Researcher: The target is phosphopantetheinyl transferase (holo-ACP synthase) from Kribbella.

Target sequence: MTYSTALRVCIVRVPDDVCPEQPWRRLLSRAELAYCFGLARAGEHLAARVAAKQAVVAALCWPGPVPWQGIEILRTPRQPPEVRLSGAIERWRQAACLAVPRVSLTHAANHAAALAWLPTTPDKANQ

Starting minibinder: MEEDYFYFVYYDPEGKGSEEFVSALFEEALSKASKYFGSLEEKKKFLVEIFKKMFEDDREAFEEAGIDYEKAMKKLDELQKQ

Here is the predicted structure of the unmutated complex.
């Protein structure tokens, strides 16, 4: 059985300098900020998460403005990034019977990129 | 600034082989990225690097979706060279 993959790509510029105040407090959660600013070259990691959240809303066909605080891109060392949804976008996902998106993050040159897709889980008797 | 972080890529899972999927993905991304990068060759190199990393990092997911890894990598090399 083949899976349906609807890929969404978002690419953003990496900022030259970053400050932990604006705009990052509006765009990222406290956990995301703590993670990114704990790393060398925080700008790449911040940009990747901004790209990821935009790719996620596109993959979910979310109709409104990006709900920045309702999407978290969380990273455990040596593990792929995890998408956590909350609030209206999580309710949207559940109402539409969509999977939680997966993401892949990377960077090259002065840009960060994120890909998002909806995995098709092997399911299940009633579908 | 807003244009810097917004691209669309569509995948049609029915009736497409791996090479057609990769070609469509690359051309859509190249079209959308043209305003934000330097030379055409720099854009192609960047996109090839990104997509190769994606297919390598998430190989299992793409192969479950019917995208053959070897064909995808070969196609990306062809697209970079023209």
């Amino acid at each position: 059985m083949t899976y349906s993959t609807a890929l969404r790509v978002c690419i953003v510029r990496v900022p030259d300098d970053v400050c932990p105040e604006q705009p990052w407090r509006r765009l990222l959660s406290r956990a995301e900020l703590a993670y990114c600013f704990g790393l060398a070259r925080a700008g790449e990691h911040l940009a990747a998460r901004v790209a990821a959240k935009q790719a996620v809303v596109a993959a979910l066909c979310w109709p409104g403005p990006v709900p920045w605080q309702g999407i978290e891109i969380l990273r455990t060392p040596r593990q792929p990034p995890e998408v956590r949804l909350s609030g209206a976008i999580e309710r949207w996902r559940q109402a539409a019977c969509l999977a939680v998106p997966r993401v892949s993050l990377t960077h090259a040159a002065n840009h960060a990129a994120a890909l998002a897709w909806l995995p098709t889980t092997p399911d299940k008797a009633n579908q | 600034m807003e244009e810097d972080y917004f691209y669309f890529v569509y995948y049609d899972p029915e009736g497409k082989g791996s090479e057609e999927f990769v070609s469509a993905l690359f051309e859509e991304a190249l079209s959308k990225a043209s305003k934000y990068f330097g030379s055409l060759e720099e854009k192609k190199k960047f996109l090839v690097e990104i997509f190769k990393k994606m297919f390598e990092d998430d190989r299992e997911a793409f192969e479950e979706a019917g995208i053959d890894y070897e064909k995808a990598m070969k196609k990306l090399d062809e697209l970079q060279k023209q």

Modeller: All structures and effects on binding here are computed predictions, not measurements.

Researcher: The first step gives the binder tyrosine in place of Phe6, glutamate in place of Lys53 and leucine in place of Ala65. Phe6 grazes target Cys10 and Ile11, Lys53 hydrogen-bonds to target Thr106, and Ala65 brushes target Thr5. Is predicted binding increased, decreased or unchanged?

Modeller: Decreased, so the starting design remains the running best. The variant has no reliable placement. Reversing the charge at 53 may disrupt the Thr106 contact, but the three mutations cannot be separated.

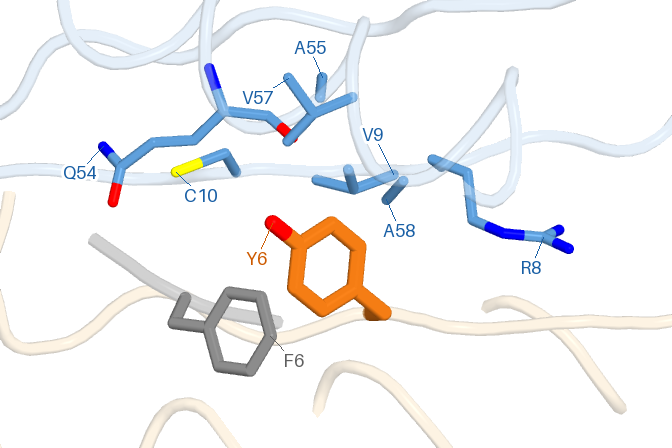
Tyrosine (orange) in place of Phe6 (gray), laid onto the earlier pose near target Cys10 and Gln54 (blue). The close-ups each come from a single predicted structure, whose polar contacts are dashed; the discussion ignores those that don't recur across predictions.

Researcher: Next come phenylalanine in place of Met54, in the binder's second helix, and leucine in place of Ala61, in its third. The old residues rest on target Leu115 and Trp117, respectively. Which is predicted to bind more tightly, this variant or the running best?

Modeller: The variant, by far, and both mutations carry forward. The pose shifts, with Phe54 covering target Ser104, Thr106, Ala113, Ala114 and Leu115, while Leu61 stays on Trp117. Larger hydrophobic side chains probably fill this face of the target's sheet better.

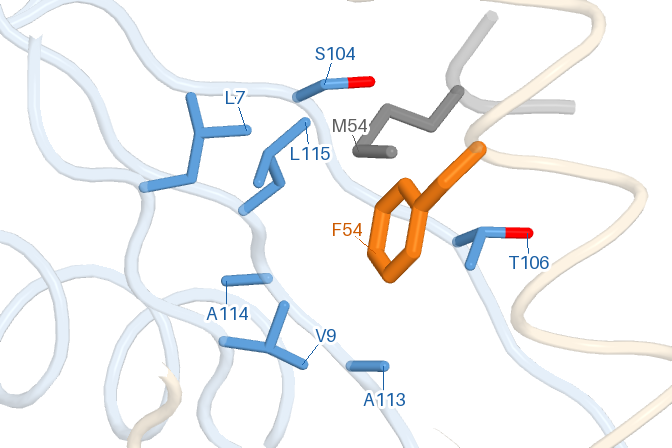
Phenylalanine in place of Met54, with target Thr106, Ala113 and Leu115.

Researcher: Take glutamate in place of Lys53 and leucine in place of Phe54. The lysine now hydrogen-bonds to the target's His107 backbone, and the ring covers that sheet patch. A predicted upgrade or downgrade?

Modeller: A large downgrade, with no dependable pose. Glutamate cannot donate lysine's hydrogen bond. It also features in both setbacks so far, making it the likelier cause.

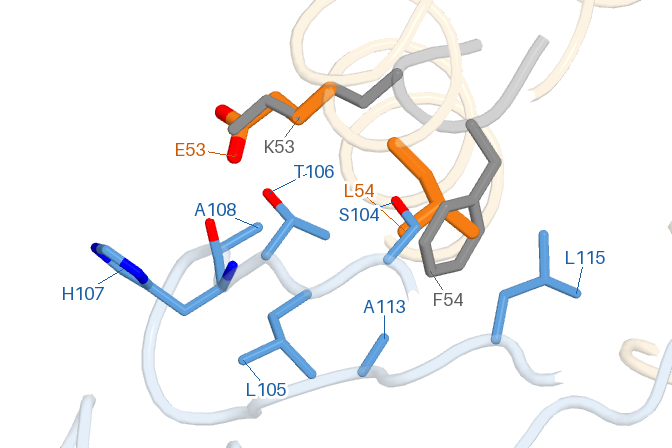
Glutamate in place of Lys53 and leucine in place of Phe54, with target Thr106, His107 and Leu115.

Researcher: What about threonine in place of Phe8, on the binder's strand, and leucine in place of Tyr36, in its first helix? Phe8 contacts target Val9 and Ile11; Tyr36 contacts target Arg13. How does predicted binding change?

Modeller: It decreases. The pose moves, Thr8 meets target Arg8, and Leu36 only skims target His111. Losing two rings may leave thinner packing, though the shift blurs the explanation.

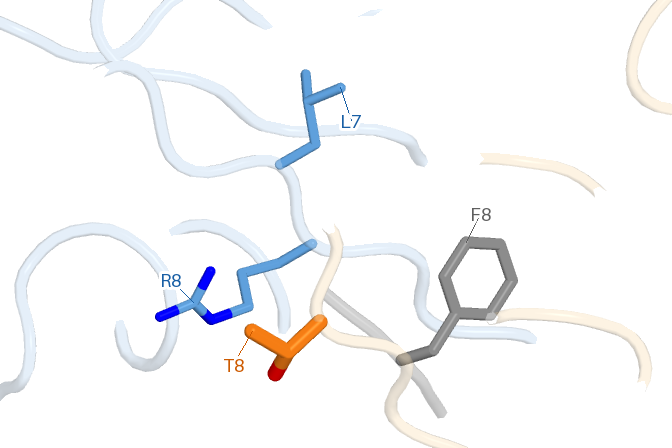
Threonine in place of Phe8 near target Leu7 and Arg8, with the old binder laid onto the new pose.

Researcher: Now the binder takes leucine in place of Phe6, glutamate in place of Tyr7 and arginine in place of Phe46. These rings touch target Ile11, Cys10, and the patch around Ile11, Ala108 and His111, respectively. Which design has the tighter predicted binding?

Modeller: The running best, by a wide margin. The variant finds no convincing pose, plausibly because two charges land on largely nonpolar surfaces.

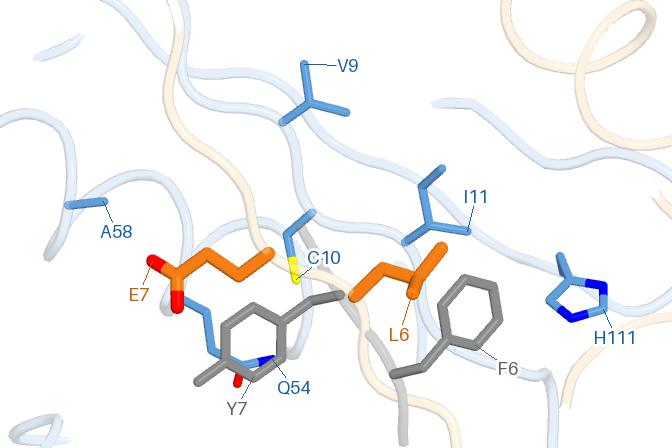
Leucine in place of Phe6 and glutamate in place of Tyr7, with target Cys10 and Ile11.

Researcher: Consider alanine in place of Pro13, phenylalanine in place of Tyr36 and lysine in place of Asp57. The binder's Pro13 has no lasting contact, Tyr36 leans on target Arg13, and Asp57 grazes target Ser104. Upgrade or downgrade in the predictions?

Modeller: An upgrade, and all three are kept. Ala13 still has no steady partner, and Phe36 lightly touches target Arg13 and His111. Lys57 hydrogen-bonds to the target's Leu105 backbone. That bond may explain the gain, since lysine can donate to a carbonyl and aspartate cannot.

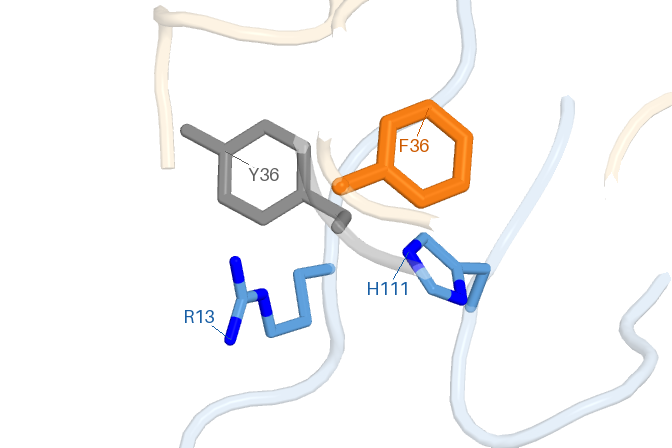
Phenylalanine in place of Tyr36, with target Arg13 and His111.

Researcher: This step has isoleucine in place of Phe6, glutamine in place of Phe46, histidine in place of Lys53 and asparagine in place of Leu61. The old residues meet target Ile11, the Ala108 patch, Thr106 and His107, and Trp117, respectively. What happens to predicted binding?

Modeller: It decreases sharply. Ile6 makes a backbone hydrogen bond with target Ile11, and His53 bonds to Thr106 instead of His107. Gln46 retains only target Ala109, while Asn61 puts a polar group against Trp117. Lost hydrophobic packing probably outweighs the new bonds.

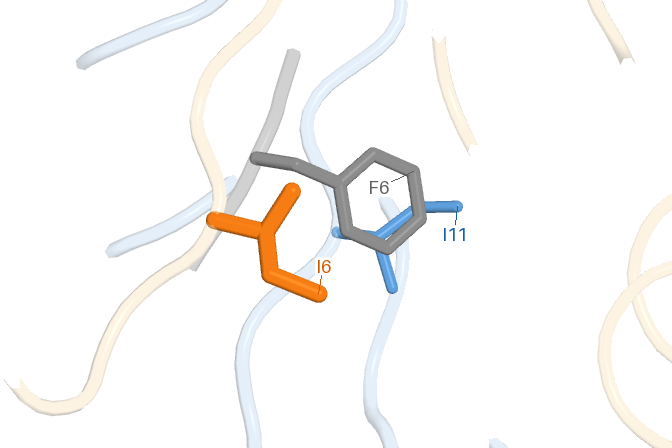
Isoleucine in place of Phe6 beside target Ile11, with the old binder laid onto the new pose.

Researcher: Suppose the binder has tryptophan in place of Val9, which touches target Arg8, and arginine in place of Phe54, which covers the Leu115 patch. Which is expected to bind more tightly?

Modeller: The running best, by far. No trustworthy pose emerges. Burying arginine on that patch is probably costly, and tryptophan may crowd the strand.

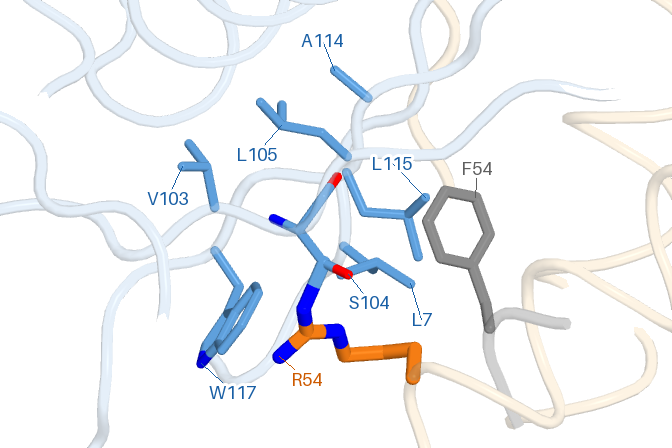
Arginine in place of Phe54, with target Ser104, Leu105 and Leu115.

Researcher: Next are glutamine in place of Phe37, tryptophan in place of Phe51 and tyrosine in place of Asp58. Phe37 lies against target His111, Phe51 brushes target Val9, and Asp58, in a binder loop, hydrogen-bonds to target Ser104. Is that a predicted upgrade or downgrade?

Modeller: A large downgrade. Gln37 lets go of His111, although Trp51 settles on Val9 and Tyr58 keeps the Ser104 bond while reaching target Leu115 and Trp117. Binder Phe46 also loses target Ile11, so the added bulk may disturb neighbouring packing.

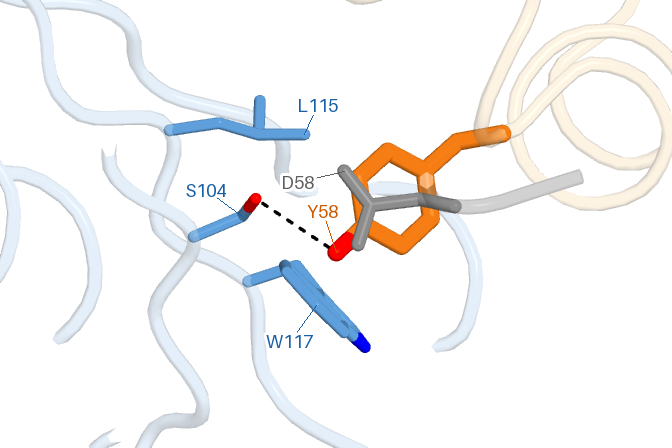
Tyrosine in place of Asp58, with target Ser104, Leu115 and Trp117.

Researcher: Try tyrosine in place of Asp58 with tyrosine in place of Phe51 and arginine in place of Glu49, which rests on target Ala108. Does predicted binding rise, fall or hold?

Modeller: It falls steeply, and the binder's placement is uncertain. This step and the previous one both enlarge 51 and 58, so crowding at either is possible.

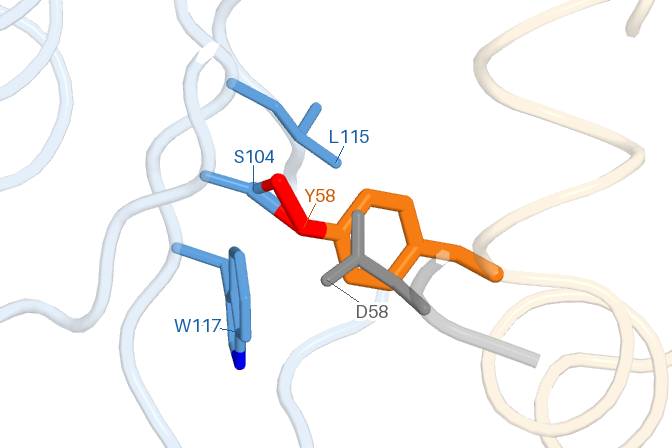
Tyrosine in place of Asp58 in this combination, near target Ser104, Leu115 and Trp117.

Researcher: Now take glutamine in place of Glu3, tyrosine in place of Phe54 and valine in place of Glu64. Of these binder residues, only Phe54 has steady contacts, on the sheet patch. Which design do the predictions favor?

Modeller: The running best, strongly; the variant has no credible pose. Tyrosine's hydroxyl may be buried without a partner, though the other mutations could contribute.

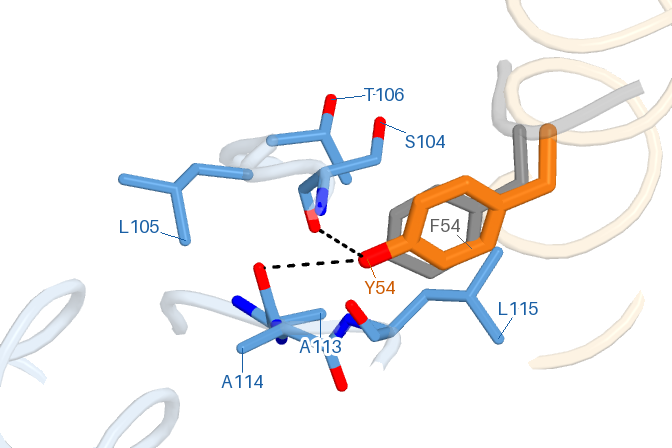
Tyrosine in place of Phe54, with target Thr106, Ala113 and Leu115.

Researcher: What of arginine in place of Lys53, which contacts target Thr106 and His107, and leucine in place of Asp58, the partner of target Ser104? A predicted upgrade or downgrade?

Modeller: A large downgrade. Arg53 keeps the His107 bond but leaves Thr106. Leu58 trades the Ser104 bond for packing on target Leu115 and Trp117, while binder Phe62 loses Leu115. A small polar residue seems to suit 58 better.

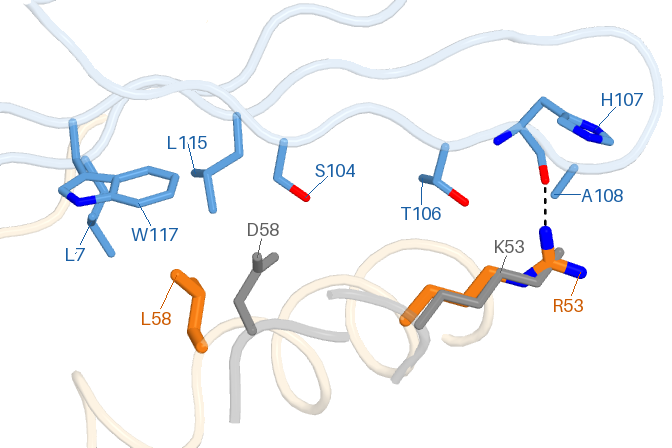
Arginine in place of Lys53 and leucine in place of Asp58, with target Ser104, His107 and Trp117.

Researcher: Then come phenylalanine in place of Met1, at the binder's N-terminus, and leucine in place of Ala65, in its third helix. Neither old residue has a steady contact. How is binding predicted to respond?

Modeller: It increases, and both carry forward. Phe1 nestles among target Val12, Pro15, Pro23, Trp24, Leu27 and Val50, while Leu65 reaches target Thr5 and Leu7. Both probably bury spare nonpolar surface, which suggests Leu65 was not the first step's problem.

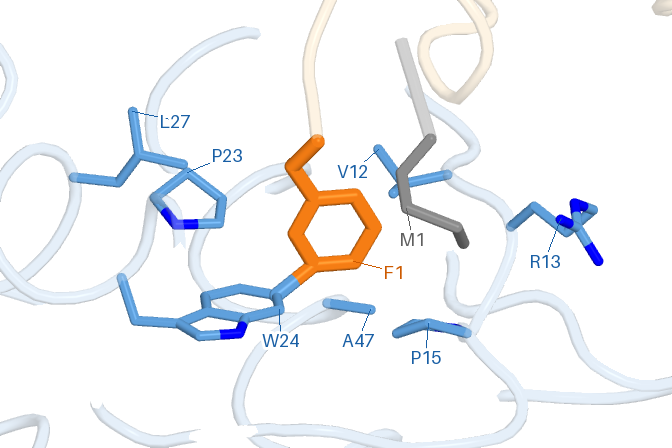
Phenylalanine in place of Met1 near target Val12, Trp24 and Leu27, with the old binder laid onto the new pose.

Researcher: Along the binder's strand and the preceding loop, take aspartate in place of Tyr5, tyrosine in place of Phe6 and isoleucine in place of Tyr11. The old residues meet target Arg13, Gln54 and the Leu7 backbone, respectively. Which has tighter predicted binding?

Modeller: The variant, which becomes the running best. Asp5 forms a backbone hydrogen bond with Arg13, and Tyr6 adds target Cys10 and Val12. Ile11 keeps the backbone bond and also packs against Leu7. The paired strands probably fit more closely.

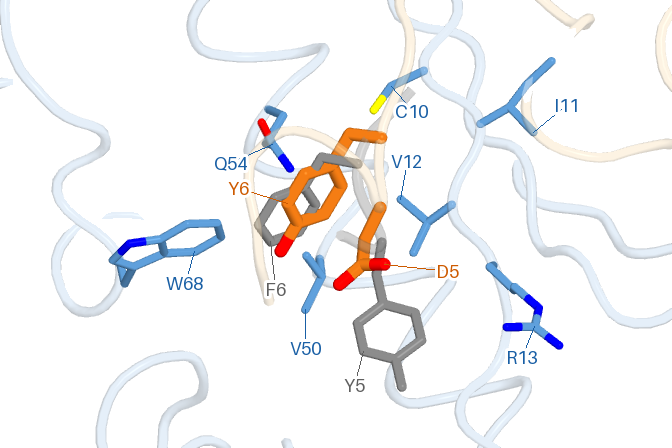
Aspartate in place of Tyr5 and tyrosine in place of Phe6, with target Val12, Arg13 and Gln54.

Researcher: Next the binder gets phenylalanine in place of Tyr7, valine in place of Phe8, lysine in place of Glu14 and serine in place of Asp68. Tyr7 pairs with target Ile11, Phe8 touches target Cys10 and Gln54, Glu14 grazes target Thr5, and Asp68 has no steady partner. Upgrade or downgrade, as modelled?

Modeller: An upgrade, so all four stay. Phe7 preserves the pairing, Val8 retains only Cys10, Lys14 rests on Thr5, and Ser68 remains free. The contacts hardly explain the gain, though valine's preference for strands may help.

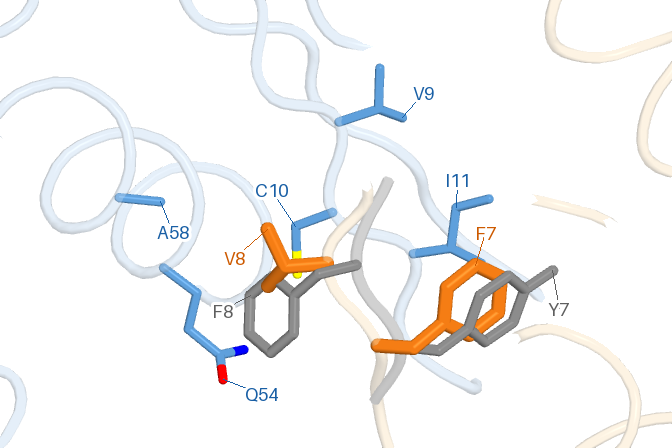
Phenylalanine in place of Tyr7 and valine in place of Phe8, with target Cys10, Ile11 and Gln54.

Researcher: Consider tryptophan in place of Tyr6, leucine in place of Phe54 and asparagine in place of Asp58. The old residues contact target Cys10, Val12 and Gln54, the Leu115 patch, and Ser104, respectively. Is predicted binding increased, decreased or unchanged?

Modeller: Essentially unchanged, so the running best stands. Trp6 and Asn58 preserve their contacts, while Leu54 keeps only target Thr106 and Leu115. Leucine seems tolerable here, which points further toward Glu53 in the third step.

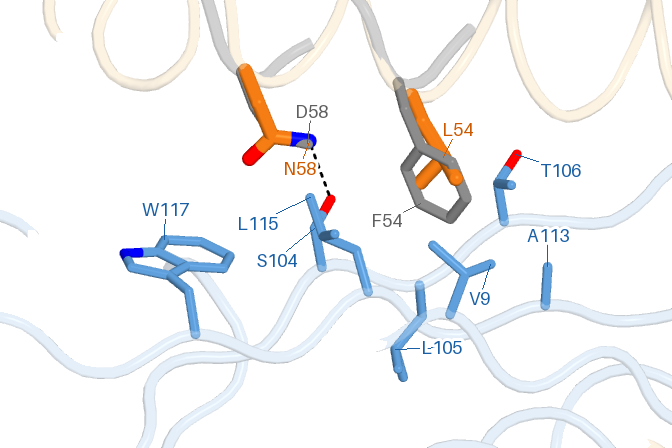
Leucine in place of Phe54 and asparagine in place of Asp58, with target Ser104, Thr106 and Leu115.

Researcher: Take valine in place of Phe7, which pairs with target Ile11, and alanine in place of Glu64, which touches target Tyr3. Which design is predicted to bind more tightly?

Modeller: Neither; they look equivalent, and the running best stays. Both replacements keep those contacts, suggesting that neither position needs its larger side chain.

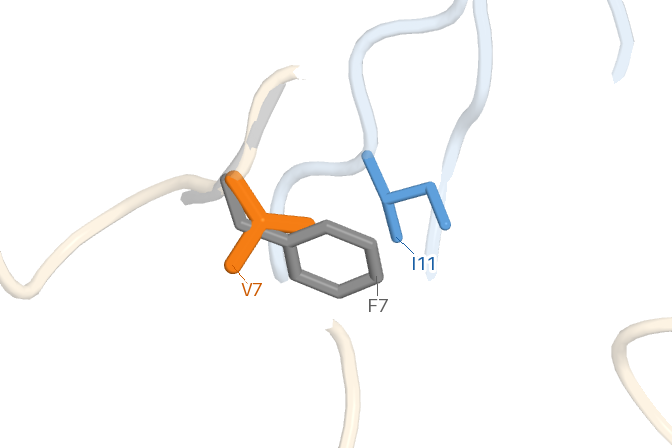
Valine in place of Phe7, beside target Ile11.

Researcher: Which design is best overall?

Modeller: The one from step fifteen, with a confidently modelled interface and far better predicted binding than the start.

Final sequence: FEEDDYFVVYIDAKGKGSEEFVSALFEEALSKASKFFGSLEEKKKFLVEIFKKFFEKDRELFEELGISYEKAMKKLDELQKQ

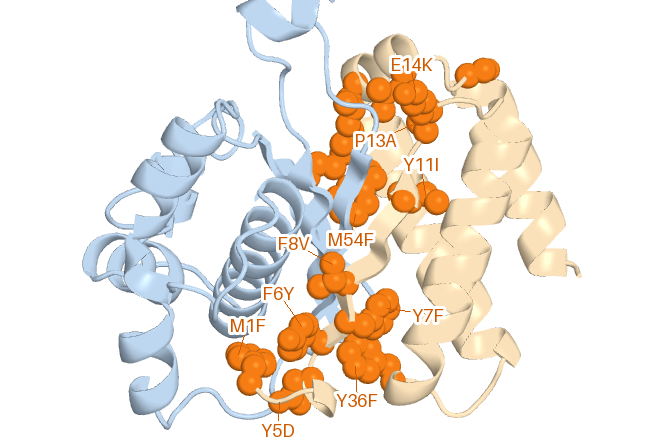
The final complex, with the target pale blue, the binder pale orange and side chains changed from the start as orange spheres.

Researcher: What does this target want from a binder?

Modeller: The predictions favor a binder strand, spanning roughly positions 5 to 13, paired backbone to backbone with target Thr5 through Arg13. It suits an aromatic at 6, nonpolar residues at 7, 8, 9 and 11, and aspartate at 5, which forms a salt bridge with target Arg13 in the final model.

They also favor hydrophobic anchors: Phe1 by target Trp24, Phe46 by Ile11 and Ala108, phenylalanine or perhaps leucine at 54 over Leu115, Leu61 on Trp117, and Leu65 by Leu7. Alongside these, Lys53 and Lys57 bond to the target's backbone, and aspartate or asparagine at 58 bonds to its Ser104.

The predictions argue against charged or polar groups at 46, 54 and 61, glutamate at 7, replacing Lys53, and bulk at 58. Because mutations always come in groups, each single-position preference remains an inference.